Mutational analysis of a nanobody against a family 32 glycosyltransferase

A site that mixes exposed hydrophobic side chains with charged groups and open backbone poses a chemical problem: a binder must cover the nonpolar surface while replacing the hydrogen bonds to water that polar groups give up. The target here, a glycosyltransferase family 32 protein from Morganellaceae (possibly one domain of it), offers such a site to a 120-residue nanobody. All structures and effects are computed, and none comes from experiment.

Target sequence: MLQMNCFRDYLMHVIPKKIHYVWVGNKPKPQFVMDYIATWKKHLPDYEIIEWDNKKFEIINNKYAKEAFDNEQWAFVSDYIRLYALYHEGGIYLDTDVEITNSFDRFLNLEFF

Starting nanobody: QVQLQESGGGSVQAGGSLRLSCVASGSTSSIWILDWYRQAPGKQRELVAGITNDGRTNYGDFVKGRFTISRDNAKNTVYLQMDSLKPEDTAVYYCAAVPRGSAGGGPAYWGHGTQVTVSS

Computed backbone of the complex, before any changes:
């Protein structure tokens, strides 16, 4: 039955190999955040890592999200960008407090701290 | 919904030491980083030190090994040990909290500040 093979192939192509993260606002990345991102590169080398910074956020051009940005409601802005990125580009989203500890896995979840 | 309360500020002579404390209350499980900032009169607020819930630290360049940040997660308390104090360290010191997922926006919660005065 081709349906089983088509389903497996569909799942393998449904999630693009993109890692989105958000860094909006004015605080520079501390070294430990850059170290966390380095673990993503090490253990998921096939993934494109996409930073959503202030400049990339401006391209979204949403009035409600822009008002939140101007009022420094950073958690809301980050949540909005997360939904936007996943909806329009697919992939996965990682918060910058996430360390990836193995190269893994059907049963190994990303380590959350 | 996080409240931060600093203590331990005061006056010391140059070369002296102070230990600041900050107790966090409320939704403390949402906190990723606890920071100390300072602001001297007429200057912008600047990062002194920060520490993650798993103990990773970051210091402002001006600290140059004189200050040590530490954290007691069981007590929801962050400490700043300040040694070799100089008159230019005189400022109001603020405790601040960065919630999980807050990205580059920095702290969402701030304490009221504690005065540190270093006399020559």
């Amino acid at each position: 039955m081709l349906q089983m093979n088509c389903f497996r192939d569909y799942l393998m192509h449904v999630i693009p190999k993109k890692i989105h993260y958000v860094w909006v606002g004015n605080k520079p990345k501390p070294q430990f955040v850059m170290d966390y991102i380095a673990t993503w590169k090490k253990h998921l080398p096939d993934y494109e890592i996409i930073e959503w910074d202030n400049k990339k956020f401006e391209i979204i051009n949403n009035k409600y999200a822009k008002e939140a940005f101007d009022n420094e409601q950073w958690a809301f802005v980050s949540d909005y960008i997360r939904l936007y990125a996943l909806y329009h580009e697919g992939g996965i989203y990682l918060d910058t407090d996430v360390e990836i500890t193995n190269s893994f896995d059907r049963f190994l979840n990303l380590e959350f701290f | 919904q996080v409240q931060l309360q600093e203590s331990g500020g005061g006056s010391v002579q140059a070369g002296g030491s102070l230990r600041l404390s900050c107790v966090a209350s409320g939704s403390t499980s949402s906190i990723w980083i606890l920071d100390w900032y300072r602001q001297a009169p007429g200057k912008q607020r600047e990062l002194v030190a920060g520490i993650t819930n798993d103990g990773r630290t970051n210091y402002g360049d001006f600290v140059k090994g004189r200050f040590t940040i530490s954290r007691d997660n069981a007590k929801n308390t962050v400490y700043l040990q300040m040694d070799s104090l100089k008159p230019e360290d005189t400022a109001v010191y603020y405790c601040a909290a960065v919630p999980r997922g807050s990205a580059g926006g920095g702290p969402a919660y701030w304490g009221h500040g504690t005065q540190v005065t270093v006399s020559s």

Numbering is sequential along each chain, without an antibody numbering scheme. Initially, the nanobody's CDR1 and CDR2 loops gather around the target's helical Phe32, while CDR3 runs along target residues 23 to 27 and reaches Trp74. Nanobody Asp35, Arg56 and Arg100 form salt bridges with target Lys27, Glu99 and Asp97, respectively. Each trial is compared with the working design, the best obtained up to that point.

1. The CDR3 mutation G104F is predicted to weaken binding. Gly104 makes backbone-to-backbone hydrogen bonds with the target's Val24, Asn26 and Lys27, whereas the variant cannot be placed with confidence. So close an approach of two main chains probably leaves no room for a phenyl ring.

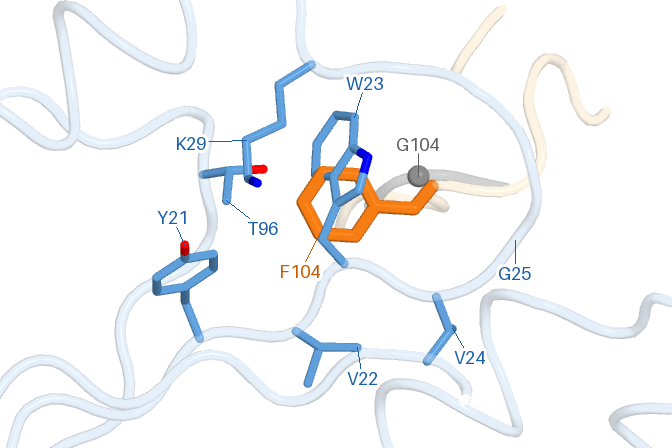
G104F, laid onto the earlier design's pose near target Trp23, Val24 and Gly25, with the old side chain gray, the new one orange and target residues blue. Only one of the repeated predictions is pictured each time, with dashes for its possible hydrogen bonds; the description keeps to bonds found in a majority of the models.

2. G105S, at the next CDR3 position, ranks lower. The glycine backbone hydrogen-bonds to the target's Val24 and Trp74, and with serine no reliable pose emerges. Since serine is small, the cause may be reduced backbone freedom as much as added bulk.

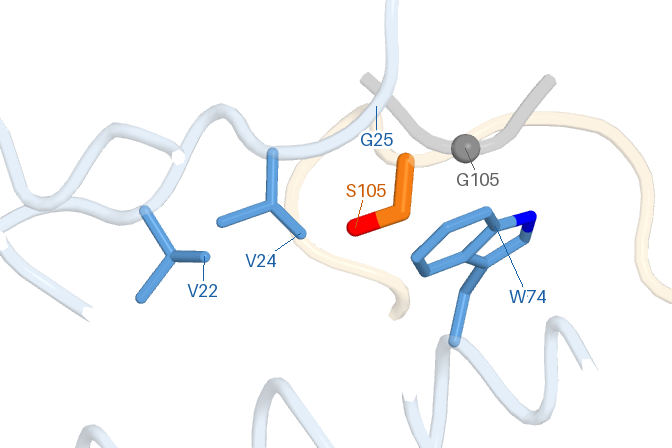
G105S beside target Val22, Val24, Gly25 and Trp74.

3. N58D, in CDR2, is superior by the score and enters the working design. Aspartate rests against the target's Pro30 and Phe32 just as asparagine does, keeping the shape while adding a negative charge. Two hydrogen bonds disappear elsewhere, from nanobody Asp54 to target Tyr36 and from Gly104 to target Val24, so the contacts do not explain the gain.

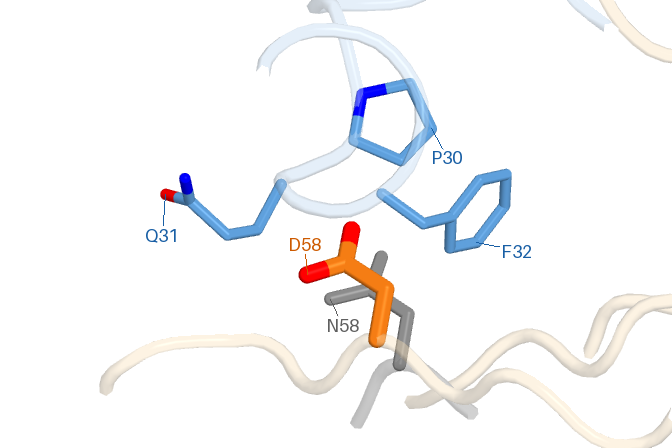
N58D beside target Pro30, Gln31 and Phe32.

4. I33L, in CDR1, is expected to enhance affinity and is carried forward. Both isomers pack against the target's Phe32, but contacts shift elsewhere. In CDR3, Gly101 gains a backbone hydrogen bond to target Ser78, and Ala103 leaves target Val22 to pack against Trp74 and bond to its backbone. Nanobody Trp32 loses contact with target Thr96, and Arg56 loses a hydrogen bond to target Tyr36. Leucine's different branching may let the nanobody settle with CDR3 better seated.

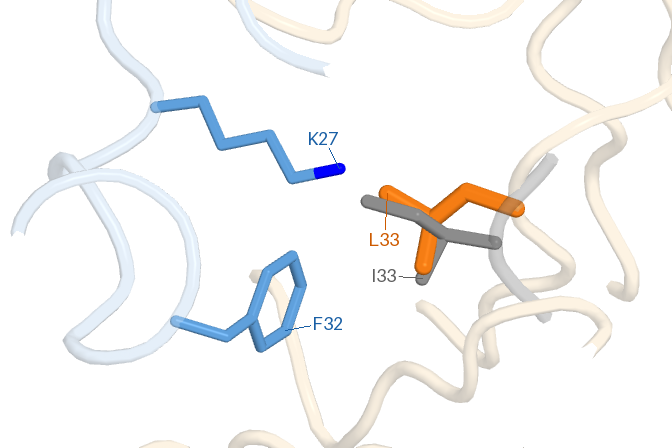
I33L beside target Lys27 and Phe32.

5. With R100Y in CDR3, the design ranks lower. Tyrosine lies against the target's Asp97 but, being neutral, cannot reproduce arginine's salt bridge. Nanobody Gly101 shifts its hydrogen bond from target Ser78 to Asp97, and Ala103 loses both its contacts with target Trp74. Packing appears to be a poor substitute for charge pairing at this carboxylate.

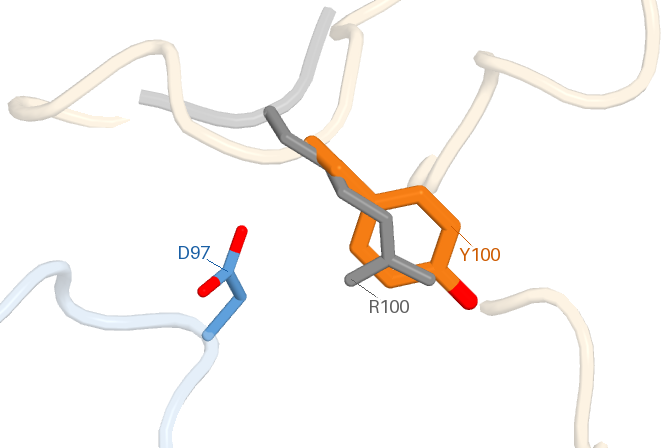
R100Y beside target Asp97.

6. S102F, also in CDR3, is inferior by the score. Serine only grazes the target's Trp74, whereas phenylalanine packs against both Trp74 and Ala75. Hydrogen bonds appear from nanobody Arg56 to target Tyr36 and from Gly105 to target Val24, but Gly101 releases target Ser78 and Ala103 releases Trp74. The ring seems to win its hydrophobic contact by displacing its neighbors.

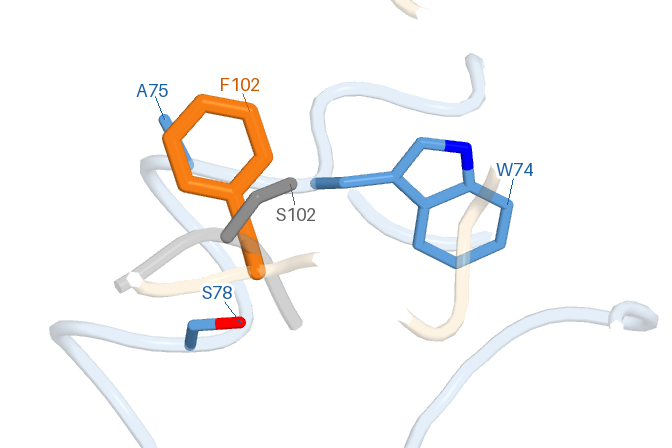
S102F beside target Trp74, Ala75 and Ser78.

7. T57F/G106L, spanning CDR2 and CDR3, is predicted to strengthen binding, and both mutations join the working design. Position 57 remains at the fringe of the target's Phe32. Gly106 scarcely reaches target Trp74, but leucine packs against both that ring and Lys27, whose methylene chain can serve as nonpolar surface. Nanobody Asp58 also gains a hydrogen bond to the backbone of target Gln31. The leucine contacts offer a plausible explanation, although neither mutation is tested alone.

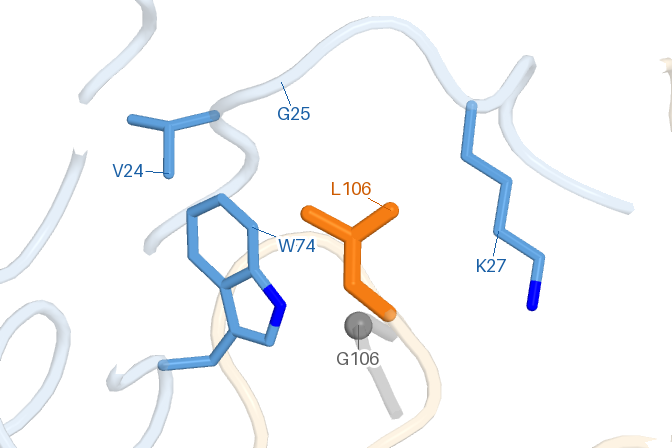
G106L beside target Val24, Gly25, Lys27 and Trp74.

8. The CDR3 pair G104F/G105L ranks far lower. In the working design, Gly104 lightly brushes the target's Val22, Trp23, Val24 and Lys27, and the Gly105 backbone hydrogen-bonds to Lys27. With two large hydrophobic side chains here, the model finds no dependable arrangement. Crowding is likely, but leucine's share cannot be separated from that of G104F, already unfavorable in trial 1.

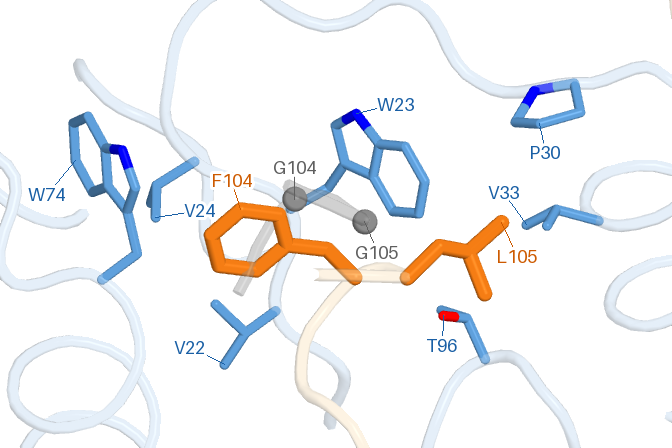
G104F/G105L near target Val22, Trp23, Val24 and Trp74.

9. R56W, in CDR2, is expected to reduce affinity sharply. Arginine packs against the target's Phe32 and Tyr36 while forming a salt bridge with Glu99; tryptophan keeps only the Phe32 contact. A long, flexible chain with a charged tip can serve both the aromatic patch and the acid beside it, which a rigid, neutral indole apparently cannot.

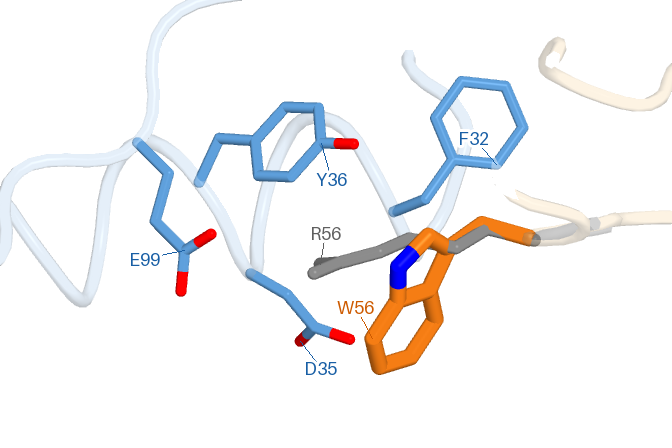
R56W beside target Phe32, Asp35, Tyr36 and Glu99.

10. R56G/A103S, in CDR2 and CDR3, is greatly inferior by the score. Glycine gives up the target's Tyr36 and Glu99 and hardly reaches Phe32. Ala103 packs against target Trp74, Val77 and Ser78 and bonds to the Trp74 backbone; serine instead lies against Val22 and Ser78, hydrogen-bonding to the latter. Nanobody Gly101 moves from target Ser78 to Asp97, and Leu106 leaves target Lys27. Losing the arginine fits trial 9, but the serine may also contribute.

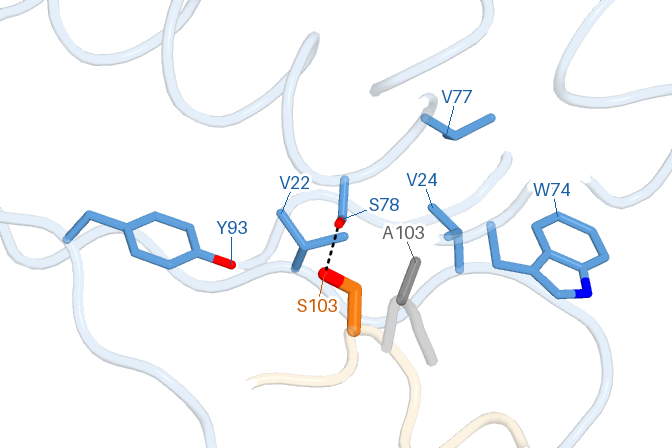
A103S beside target Val22, Trp74, Val77 and Ser78.

11. For G104L in CDR3, binding is predicted to weaken greatly. Glycine's light contacts with the target's Val22 to Val24 and Lys27 give way to an uncertain pose. Leucine is smaller and more flexible than phenylalanine, so the difficulty appears to extend beyond aromatic rings.

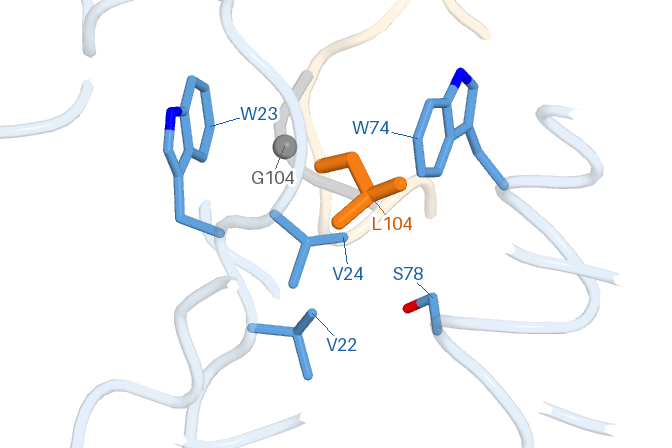
G104L near target Val22, Trp23, Val24 and Trp74.

12. G104R likewise ranks far lower. Replacing the same lightly touching glycine with a long, charged side chain again leaves the complex without a trustworthy model. Aromatic, aliphatic and cationic residues all fare poorly, suggesting that this position needs glycine's small size or its backbone conformations.

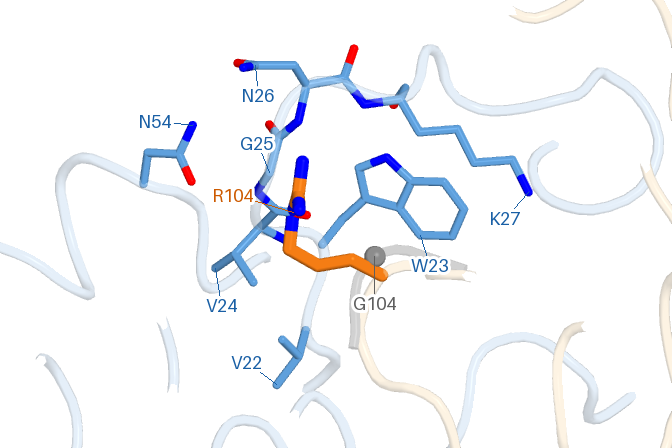
G104R, laid onto the earlier design's pose near target Trp23, Val24, Asn26 and Lys27.

13. G105R, in CDR3, is expected to reduce affinity. Arginine keeps the backbone hydrogen bond to the target's Lys27 and adds packing against Trp23, while nanobody Asp54 and Ala103 gain hydrogen bonds to target Tyr36 and Val24. However, Lys27 loses its salt bridge with nanobody Asp35 and its contact with framework Leu47, and Asp58 leaves target Pro30. As with serine, a side chain here seems to disturb the surrounding fit, and the added positive charge may also unsettle the lysine.

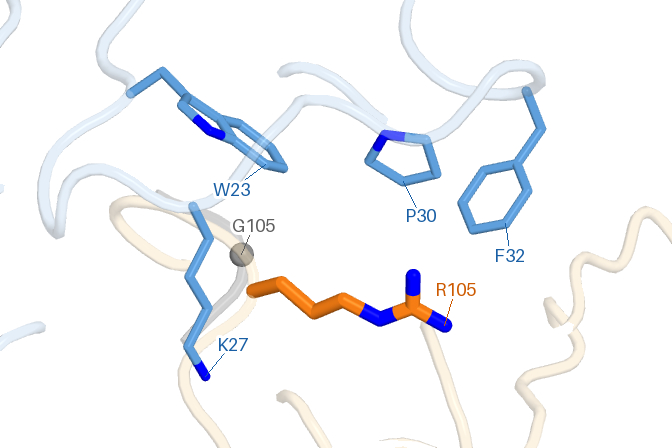
G105R beside target Trp23, Lys27, Pro30 and Phe32.

14. P107I, later in CDR3, is far inferior by the score. Proline makes only marginal contact with the target's Trp74, yet the isoleucine variant has no well-defined pose. Direct contacts do not account for this; proline's ring may instead restrain the backbone and hold the loop in shape.

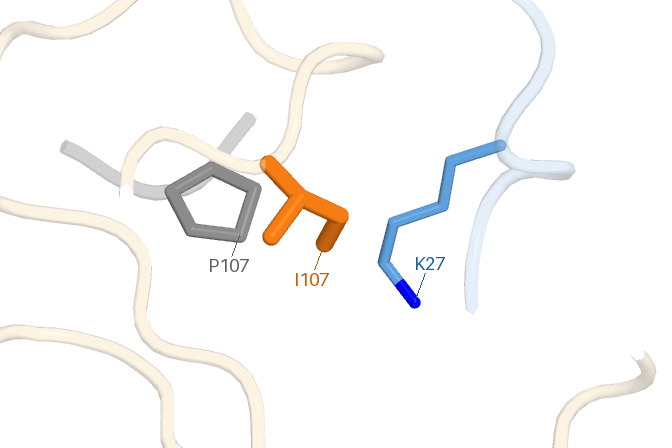
P107I near target Lys27.

15. The CDR3 mutation L106F ranks lower. Phenylalanine retains leucine's contact with the target's Trp74 but not that with Lys27. Nanobody Arg100 loses its salt bridge to target Asp97, Gly101 shifts from target Ser78 to Asp97, and Ala103 leaves target Val77. A flat ring probably fits this space less well than a branched aliphatic chain, displacing the rest of the loop.

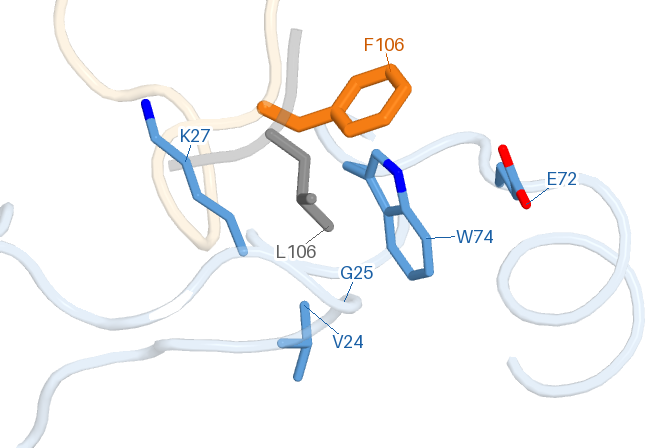
L106F beside target Val24, Lys27, Glu72 and Trp74.

16. D54N, in CDR2, leaves the ranking essentially unchanged and is not retained. Aspartate and asparagine both sit at the margin of the target's Tyr36. The charge of this peripheral residue appears to matter little.

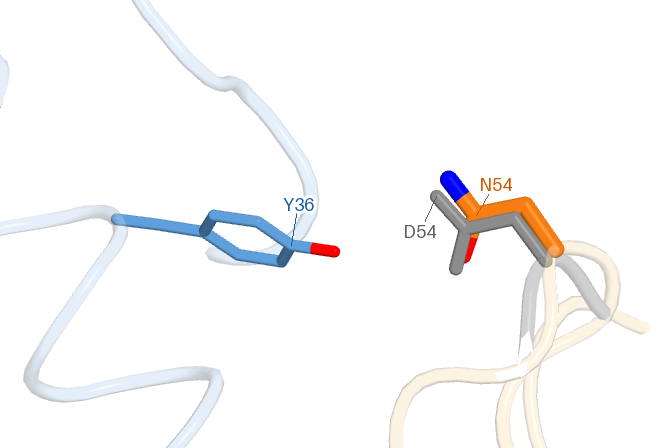
D54N beside target Tyr36.

17. D58S/L106A, shortening side chains in CDR2 and CDR3, is predicted to weaken binding. Serine keeps the target's Phe32 but loses Pro30 and the bond to the Gln31 backbone; alanine keeps target Trp74 but loses Lys27. Nanobody Arg100 no longer pairs with target Asp97, Gly101 moves from target Ser78 to Asp97, and Ala103 trades packing on target Trp74 for Val22. Nanobody Asp54 also approaches the like-charged Glu99 of the target. Both shorter residues reach fewer partners, though their separate costs are unresolved.

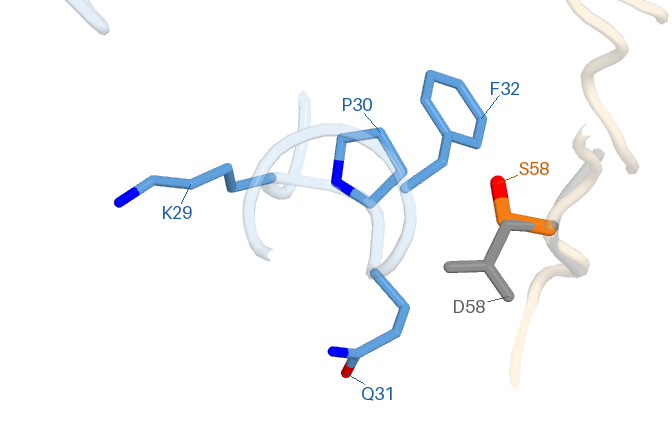
D58S beside target Lys29, Pro30, Gln31 and Phe32.

The best design overall is that of trial 7, carrying I33L/T57F/N58D/G106L. It ranks far above the starting nanobody, and its predicted interface is of moderate confidence.

Final nanobody: QVQLQESGGGSVQAGGSLRLSCVASGSTSSIWLLDWYRQAPGKQRELVAGITNDGRFDYGDFVKGRFTISRDNAKNTVYLQMDSLKPEDTAVYYCAAVPRGSAGGLPAYWGHGTQVTVSS

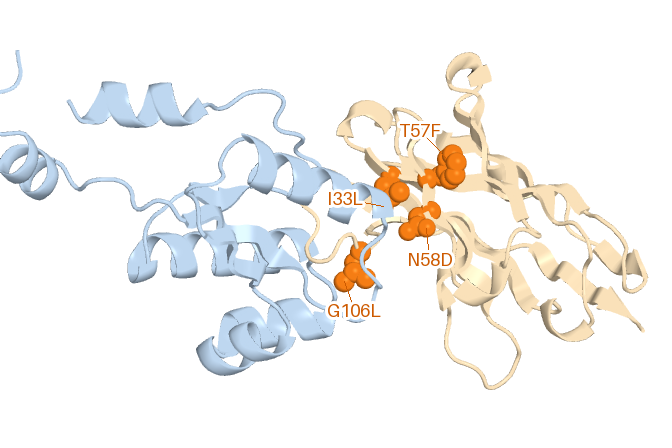
The final complex, with the target pale blue, the nanobody pale orange and side chains that differ from the start as orange spheres.

The predictions favor a binder that surrounds the target's Phe32 and pairs the nearby charges. Nanobody Trp32, Leu33, Thr52, Arg56 and Asp58 cover that ring, with leucine preferred to isoleucine at 33 and aspartate to asparagine at 58. Arginine is favored at 56 and 100, opposite target Glu99 and Asp97, while nanobody Asp35 and Leu47 meet target Lys27. Position 54 accepts aspartate or asparagine, and Phe57 has no separately established benefit.

In CDR3, the predictions favor a compact loop that bonds through its backbone, from Gly101, Ala103 and Gly105 to target Ser78, Trp74 and Lys27. This goes with small residues at 102 and 103, glycine at 104 and 105, proline at 107, and a medium-sized aliphatic chain at 106 that spans target Lys27 and Trp74. The changes to avoid are aromatic replacements for either arginine, a phenyl ring at 102 or 106, side chains at 104 or 105, and loss of the proline. On this surface, a new contact tends not to help when it displaces existing salt bridges or backbone hydrogen bonds.